The target is a bacterial leucyl/phenylalanyl-tRNA--protein transferase: MSVTPELLMQAYAAGVFPMAEHRDDPEIFWVDPRRRGIIPMSGLHISRSFAKRLKRDDYSVTMDQAFEAVIDACAQRRETWINQEIRTLFVELHRRGQAHSLEVWMEGELAGGIYGLSVGAAFCGESMFSRRRDGSKIALAWLMDVLRRAGVVLFDTQFLTDHLASMGGVEISRAAYRARLAEAVQGSADIAGTPLARSGQEVVQRSTQTS

The starting binder is an antibody Fv: VH: QVQLQESGPGLVAPSQSLSITCTVSGFSLRLSEINWVRQPPGKGLEWLGMIDYKNEKEYNSALKSRLSISKDNSKSQVFLKMNSLHTDDTARYYCARSYGIFFDYWGQGTTVTVSS VL: DIVLTQSPASLSASVGETVTITCRASGNVGIFLAWYQQKQGKSPQLLVYYASNLEDGVPSRFSGSGSGTQYSLKINSLQPDDFGSYYCQHNYSEVTFGGGTKLEIK

This is the structural model for those sequences.
């Protein structure tokens, strides 16, 4: 059975996603984890030192300007589950407006980024990378800010890593995830129509007011 | 070509244990989820359990105390064991592959009769 | 703990007729619903997945529909090869099959 963009969207709406064992493996397999990583929309953990980093003016952030560069940088990581078929599917979903990337630029170079898939009011954060110190952390903080304002209510990370846990990621049961996903997919979010924060100070300020 | 084939004992006495082997070919067992389903004569389908690519297992909650699923990736085999058999356990036993979350390929099934 | 109730339990129809089989879930199962056909003496075969998608090789006279708790399988222009049993199945929580619908050709 060939995986189409349409089938992939339906699978994500059911909480199922594809993986490959490494970038050169042409075969994909489907994953439906018993323990699911999420980041609560009410709060990334932003430490005082990271808040100071976010407020600096030595970086810029864009949305959807370099999707292929972001997914390719994620696929170049030593531990990746992004092969050529998965890349092709996500590039097409991006062209359709369903997949998005957020780019962090330092000194004119791509310093970090994150990409993911929008399914109703859920966002599935697929992968991120960092080429400069804090690149991925900045990307995630700015992405969470725009997603909340766009109407996203569920941020999926598939798995919980130590890195994500340090930023407020948690693990929930598959049953709990599916219940939240069923509600989220019936809603909508306007990611394309929601502007990025004007500055890192706005990101920090809104993150402290989410109670 | 995707194939699954069950083999089992045919006849088993009550209170004994049942062991069935599912042999697969045409796909990577290591990367797959395999489910077990049974069908008593003249009756409907009952899911028994599964084993996934991480060797994580789930079982029918009504039967879980009696069930064990394991696999051997090097032999392309999945094993179902059921303890403390009753005559009500008489059924045709199937293994099936999940693709996504639905069962796209099934074995032909093997009939197990539990009788004295 | 979600139960699937199929109706009717059995159905007789003539070649060329259109039939509809229903599956009611005791809770919302979303798109986590599939339909299987089992011909007598054979293994089940996947017909419909994600509530409405036809599996490859399934004739277009079959269609699945529904959402939430109410689902239907419709067979237009019945053929002699369509008789057998039909099962709905969800995978929203612990996998459960409906009780089945036996379709007999008059």
């Amino acid at each position: 059975m060939s995986v189409t963009p349409e089938l992939l969207m339906q699978a994500y709406a059911a909480g199922v996603f594809p993986m490959a064992e490494h970038r050169d493996d042409p075969e994909i397999f489907w994953v439906d984890p018993r323990r699911r990583g999420i980041i609560p929309m009410s709060g990334l953990h932003i430490s005082r030192s990271f808040a100071k980093r976010l407020k600096r003016d030595d970086y810029s952030v864009t949305m959807d300007q370099a999707f292929e560069a972001v997914i390719d940088a994620c696929a170049q990581r030593r531990e990746t589950w992004i092969n050529q078929e998965i890349r092709t599917l996500f590039v097409e979903l991006h062209r359709r407006g369903q997949a998005h990337s957020l780019e962090v630029w330092m000194e004119g170079e791509l310093a970090g980024g994150i990409y993911g898939l929008s399914v109703g009011a859920a966002f599935c954060g697929e992968s991120m990378f960092s080429r400069r110190r804090d690149g991925s952390k900045i990307a995630l903080a700015w992405l969470m800010d725009v997603l909340r304002r766009a109407g996203v209510v569920l941020f999926d990370t598939q798995f919980l890593t130590d890195h994500l846990a340090s930023m407020g990621g948690v693990e929930i049961s598959r049953a709990a995830y599916r219940a939240r996903l069923a509600e989220a997919v019936q809603g909508s979010a306007d990611i394309a129509g929601t502007p990025l924060a004007r500055s890192g100070q706005e990101v920090v300020q809104r993150s402290t007011q989410t109670s | 070509q995707v194939q699954l084939q069950e083999s089992g004992p045919g006849l088993v006495a009550p209170s004994q244990s049942l062991s069935i082997t599912c042999t697969v070919s045409g796909f990577s067992l290591r990367l797959s989820e395999i489910n077990w389903v049974r069908q008593p004569p003249g009756k409907g389908l009952e899911w028994l359990g599964m084993i996934d690519y991480k060797n994580e297992k789930e079982y029918n909650s009504a039967l879980k105390s009696r069930l064990s699923i394991s696999k051997d990736n090097s032999k392309s085999q999945v094993f179902l064991k059921m303890n403390s058999l009753h005559t009500d356990d008489t059924a045709r036993y199937y293994c099936a592959r999940s693709y996504g979350i639905f069962f796209d390929y099934w074995g032909q099934g093997t009939t197990v009769t539990v009788s004295s | 703990d979600i139960v699937l109730t199929q109706s009717p339990a059995s159905l007789s129809a003539s070649v060329g007729e259109t039939v509809t089989i229903t599956c009611r879930a005791s809770g919302n199962v979303g798109i986590f619903l599939a339909w299987y056909q089992q011909k007598q003496g054979k293994s089940p075969q996947l017909l419909v997945y994600y509530a409405s998608n036809l599996e490859d090789g399934v004739p277009s006279r079959f269609s699945g529909s529904g959402s939430g708790t109410q689902y239907s399988l419709k067979i237009n222009s019945l053929q002699p090869d369509d008789f057998g049993s039909y099962y709905c199945q969800h995978n929203y929580s612990e996998v459960t099959f409906g009780g089945g619908t036996k379709l007999e050709i008059k």

Residues are numbered sequentially along each chain, rather than by an antibody convention. Every structure and binding outcome here is a computational prediction, and none comes from an assay.

The site combines helices, strand and loops. The heavy chain lies against the target's strand residues F29, W30 and V31, and forms salt bridges with the target's E21, R34 and R174. The light chain covers the helix bearing L7, Q10, A11, A13 and A14, and reaches R178 on another helix. The starting design serves as the running best until a mutant displaces it.

The first mutant combines heavy-chain S28→Y and R30→K, and scores far below the starting design. In that design, S28 only grazes the target's E27, while R30 forms a salt bridge with the target's E21. The mutant cannot be placed on the target with confidence, so its contacts are unknown. Tyrosine adds considerable bulk, and lysine keeps the charge of arginine with less reach and fewer hydrogen-bonding options. Either could be responsible, and neither is kept.

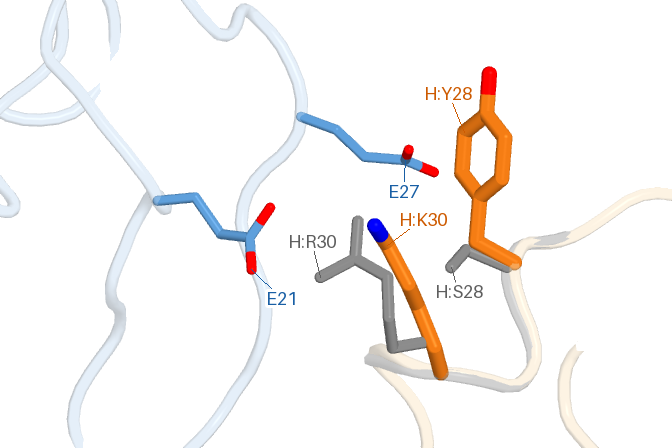
Heavy-chain S28→Y and R30→K, overlaid on the earlier pose near target E21 and E27, with old side chains gray, new ones orange and target residues blue. Each close-up shows one of several predicted models, with close polar atoms joined by dashes; a bond that most other predictions lack is treated as absent in the text.

Heavy-chain E58→N brings a large predicted loss. The glutamate, in CDR-H2, forms salt bridges with the target's R34 and R174. Asparagine is shorter and neutral, and the mutant has no reliable pose. A negative charge that reaches these arginines probably helps hold the complex in place, and E58 stays.

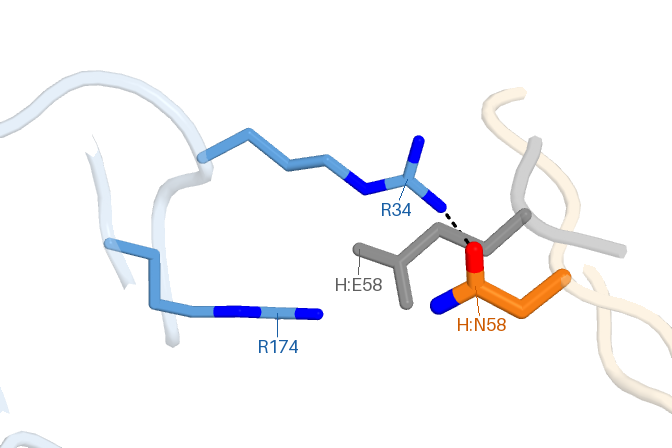
Heavy-chain E58→N with target R34 and R174.

With heavy-chain Y53→M, the design is predicted to bind far worse. This CDR-H2 tyrosine rests against F29 and V31 on the target's strand, and without it the placement of the binder becomes uncertain. Methionine is hydrophobic, but its flexible chain is presumably a poor stand-in for a broad, rigid ring. The starting design remains the running best.

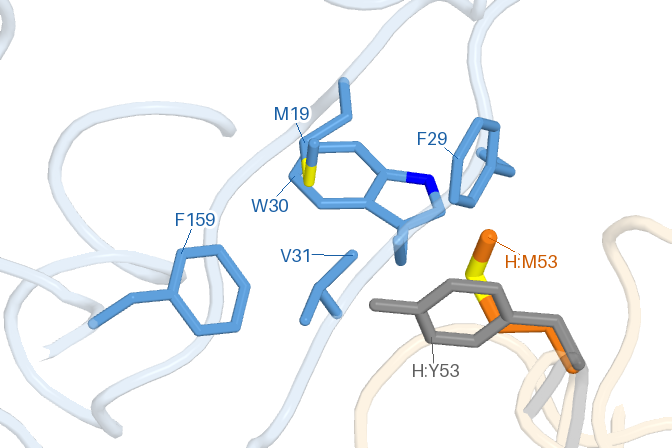
Heavy-chain Y53→M, overlaid on the earlier pose, with target M19, F29, W30, V31 and F159.

Heavy-chain S28→R makes the modelled interaction much stronger. Where serine only brushed the target's E27, arginine lies along that residue and forms salt bridges with E21, D25 and E27. A long, positively charged side chain in CDR-H1 appears well matched to this acidic loop. The position evidently has room for a large residue, although that does not settle why the earlier tyrosine-containing mutant fared poorly. This mutant becomes the running best.

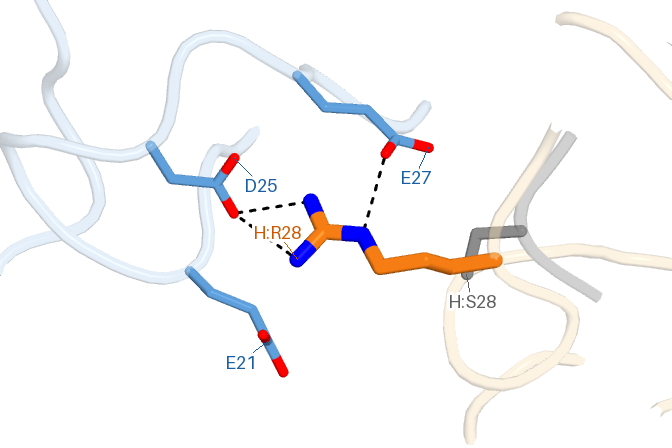
Heavy-chain S28→R with target E21, D25 and E27.

Light-chain F32→Y is predicted to bind better than the running best. The phenylalanine, in CDR-L1, sits against the target's A14 and R178. Tyrosine preserves that packing and adds a hydrogen bond to the backbone of A14. The likely benefit is that the hydroxyl finds a polar partner while the ring keeps its place. Y32 is carried forward along with heavy-chain R28.

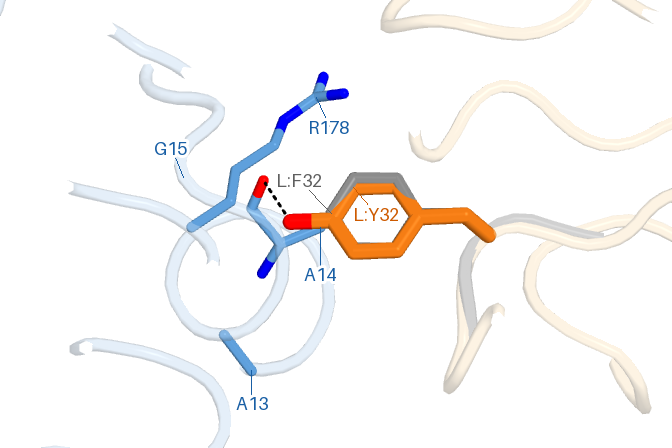
Light-chain F32→Y with target A13, A14, G15 and R178.

For light-chain Y49→S, the modelled interaction gets weaker. In the running best, this framework tyrosine packs against the target's M1, whereas serine makes only a marginal contact with the target's L7. Nearby, light-chain N53 loses its hydrogen bond to the target's Q10 and simply rests against it. Removing the ring probably leaves a hydrophobic patch poorly covered and disturbs its neighbours. Y49 is retained.

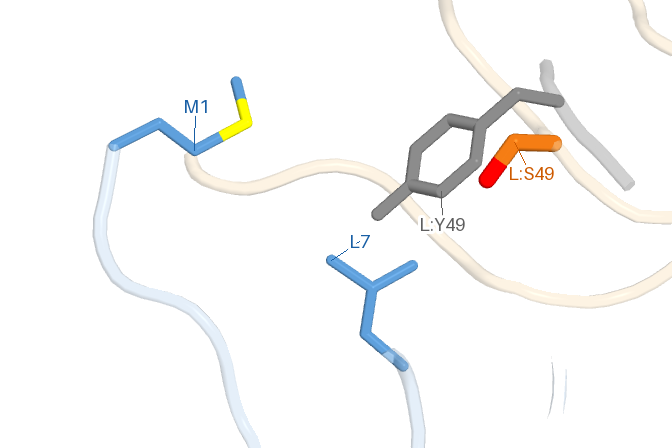
Light-chain Y49→S with target M1 and L7.

Heavy-chain E56→H scores about level with the running best. This CDR-H2 glutamate formed a salt bridge with the target's R34 in the starting design, but has little contact with it in the current model. Histidine packs against R34 and hydrogen-bonds to it, and light-chain D56 gains hydrogen bonds to the target's S2. These added contacts bring no clear predicted advantage, for reasons the structure does not reveal, and the substitution is set aside.

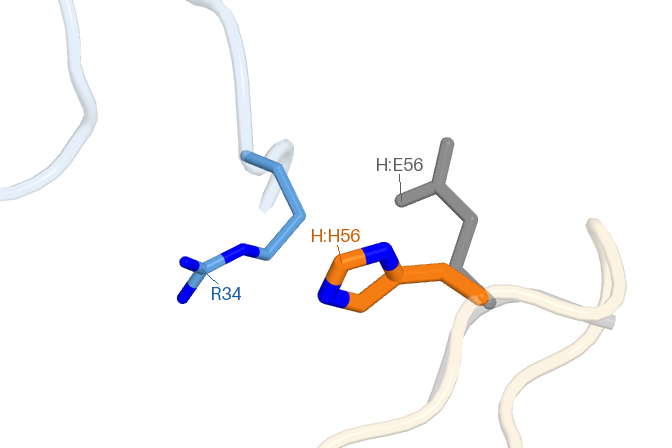
Heavy-chain E56→H with target R34.

The paired light-chain substitutions G30→H and N53→S give a predicted gain. Glycine 30, in CDR-L1, had no persistent contact with the target, while histidine reaches the helical residue A182. In CDR-L2, the smaller serine maintains the hydrogen bond that asparagine made to the target's Q10. Elsewhere, heavy-chain I101 now touches the target's V16, and light-chain E55 packs against the target's M1 and hydrogen-bonds to its backbone. The wider contact surface may explain the gain, but neither substitution is tested alone, so the credit belongs to the pair. Both enter the running best.

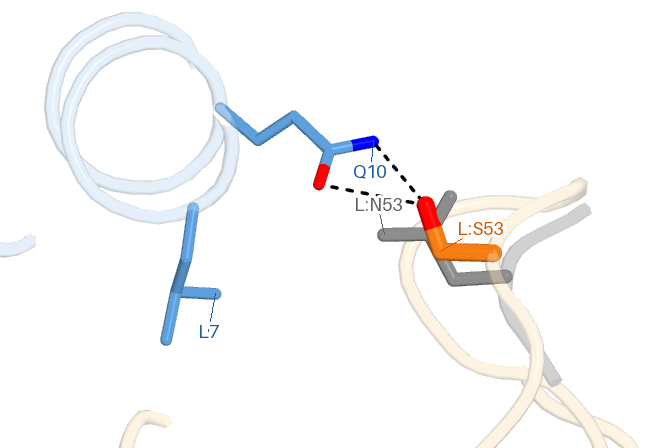
Light-chain N53→S with target L7 and Q10.

Heavy-chain I101→L leaves predicted binding essentially unchanged. At this CDR-H3 position, both isomers pack against the target's V16 and D32. Heavy-chain L31 and Y99 pick up contacts with the target's E27 and V3, respectively, to no evident effect. The position seems to accept either branching pattern in an aliphatic side chain of this size, and isoleucine stays.

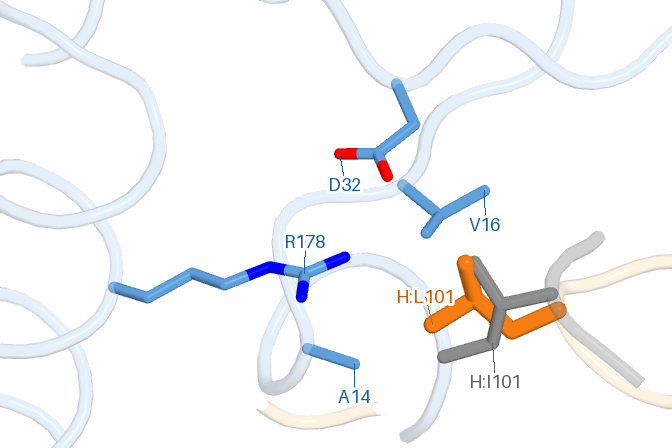
Heavy-chain I101→L with target A14, V16, D32 and R178.

Heavy-chain D52→N scores much the same as the running best. The CDR-H2 aspartate has no lasting contact with the target, and asparagine only skims the target's R34. Removing a negative charge here is tolerated, unlike the change at heavy-chain E58, probably because D52 takes no part in a salt bridge across the interface. The substitution is not adopted.

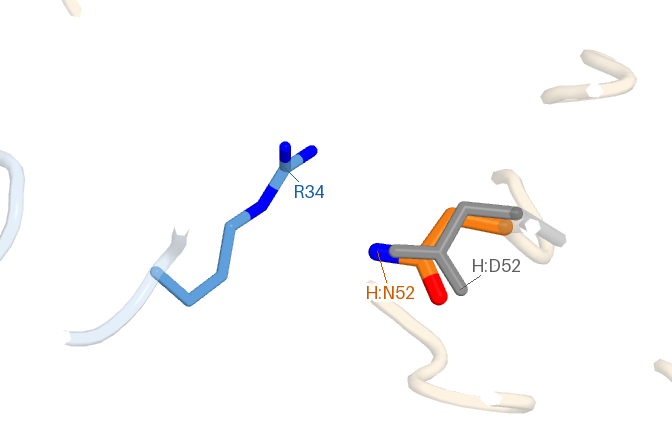
Heavy-chain D52→N with target R34.

Heavy-chain Y99→V results in a predicted loss. The CDR-H3 tyrosine packs against both M1 and W30 of the target, while valine keeps only the contact with W30. The smaller side chain appears unable to span the distance between the target's amino terminus and its strand. The running best keeps Y99.

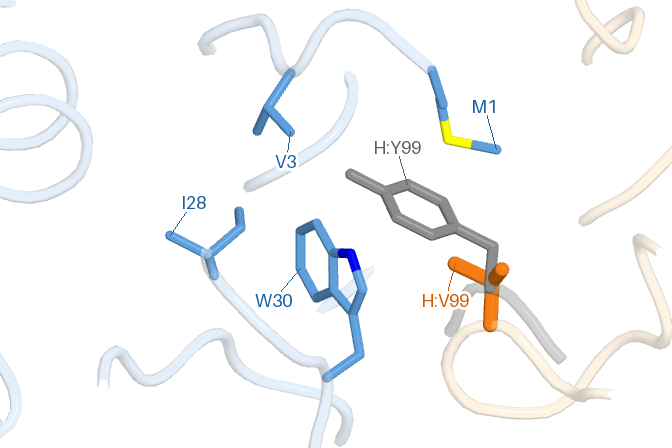
Heavy-chain Y99→V with target M1, V3, I28 and W30.

With heavy-chain K57→T, the modelled interaction is about as strong as before. The backbone of this CDR-H2 residue hydrogen-bonded to the target's R34 in the starting design, but in the running best the contact is faint, and it remains so with threonine. Neither the length nor the charge of lysine seems to matter much, and the running best is unchanged.

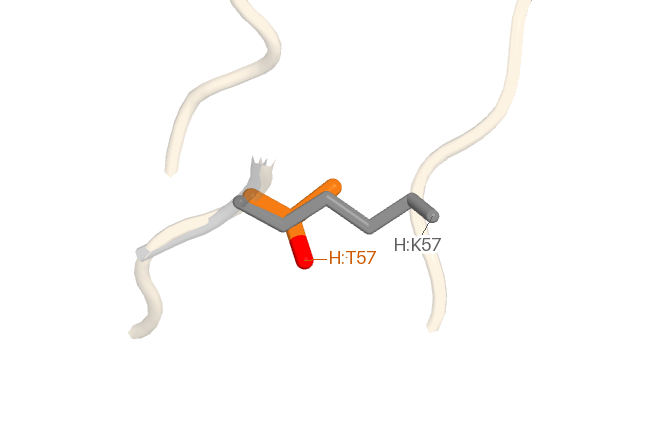
Heavy-chain K57→T, with no target residue near enough to be drawn.

Light-chain N91→V makes no appreciable difference to predicted binding. This CDR-L3 residue hydrogen-bonds to the target's R178 through its own backbone, and valine does the same. A main-chain bond can survive a switch from a polar to a nonpolar side chain if the loop holds its shape, which likely accounts for the result. N91 is left in place.

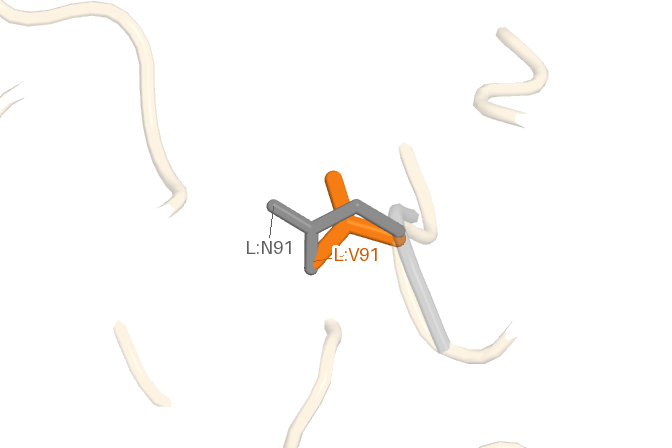
Light-chain N91→V, with no target residue close enough to appear.

Heavy-chain K57→W scores on a par with the running best. Despite its size, tryptophan has no more than the glancing contact with the target's R34 that lysine had, and heavy-chain I101 loses its contact with the target's V16. Since lysine, threonine and tryptophan perform alike, this side chain probably lies outside the working interface. The substitution is not kept.

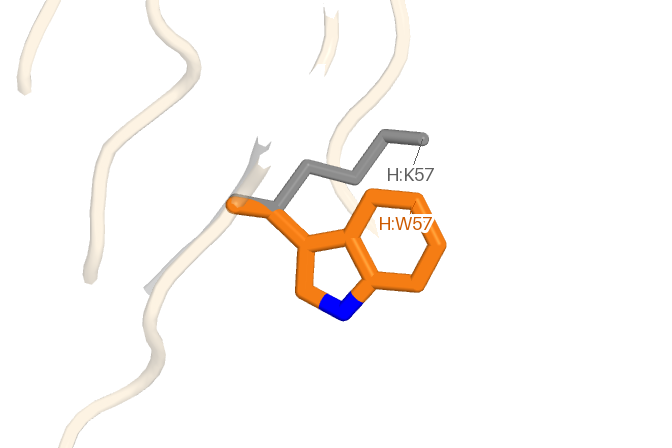
Heavy-chain K57→W, with no target residue within drawing range.

The best design overall carries heavy-chain S28→R and light-chain G30→H, F32→Y and N53→S. It is predicted to bind far better than the starting design, and its interface is modelled with confidence.

Its sequence is: VH: QVQLQESGPGLVAPSQSLSITCTVSGFRLRLSEINWVRQPPGKGLEWLGMIDYKNEKEYNSALKSRLSISKDNSKSQVFLKMNSLHTDDTARYYCARSYGIFFDYWGQGTTVTVSS VL: DIVLTQSPASLSASVGETVTITCRASGNVHIYLAWYQQKQGKSPQLLVYYASSLEDGVPSRFSGSGSGTQYSLKINSLQPDDFGSYYCQHNYSEVTFGGGTKLEIK

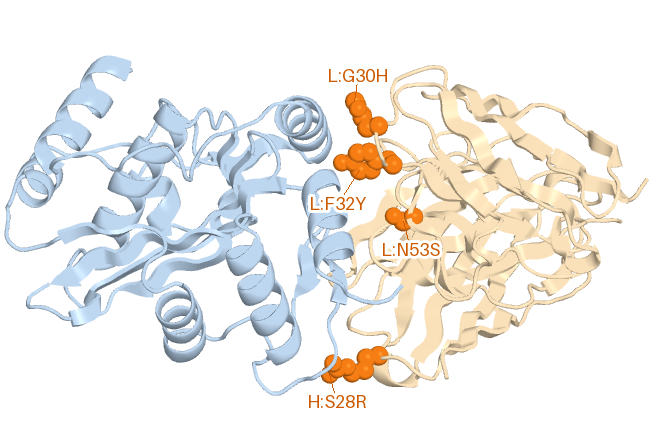
The final complex, with the target pale blue, the binder pale orange and the side chains that differ from the start shown as orange spheres.

The predictions favor a binder that matches the charges on either side of the target's strand. Heavy-chain position 28 is best served by arginine, facing the acidic E21, D25 and E27, with heavy-chain R30 also pairing with E21. Heavy-chain position 58 calls for an acidic side chain that reaches the target's R34 and R174.

They also favor aromatic rings over the hydrophobic surfaces: heavy-chain Y53 on the target's F29 and V31, heavy-chain Y99 on M1 and W30, and light-chain Y49 on M1 and L7. At light-chain position 32, tyrosine offers both packing and a hydrogen bond to the backbone of the target's A14. Light-chain H30 and S53, facing the target's A182 and Q10, are supported as a pair.

Heavy-chain positions 52, 56, 57 and 101 and light-chain position 91 tolerate the substitutions tried, without predicted gain. The changes to avoid, by these predictions, are replacing heavy-chain E58 with a short neutral residue, trading the packing tyrosines for smaller or more flexible side chains, and combining heavy-chain Y28 with K30.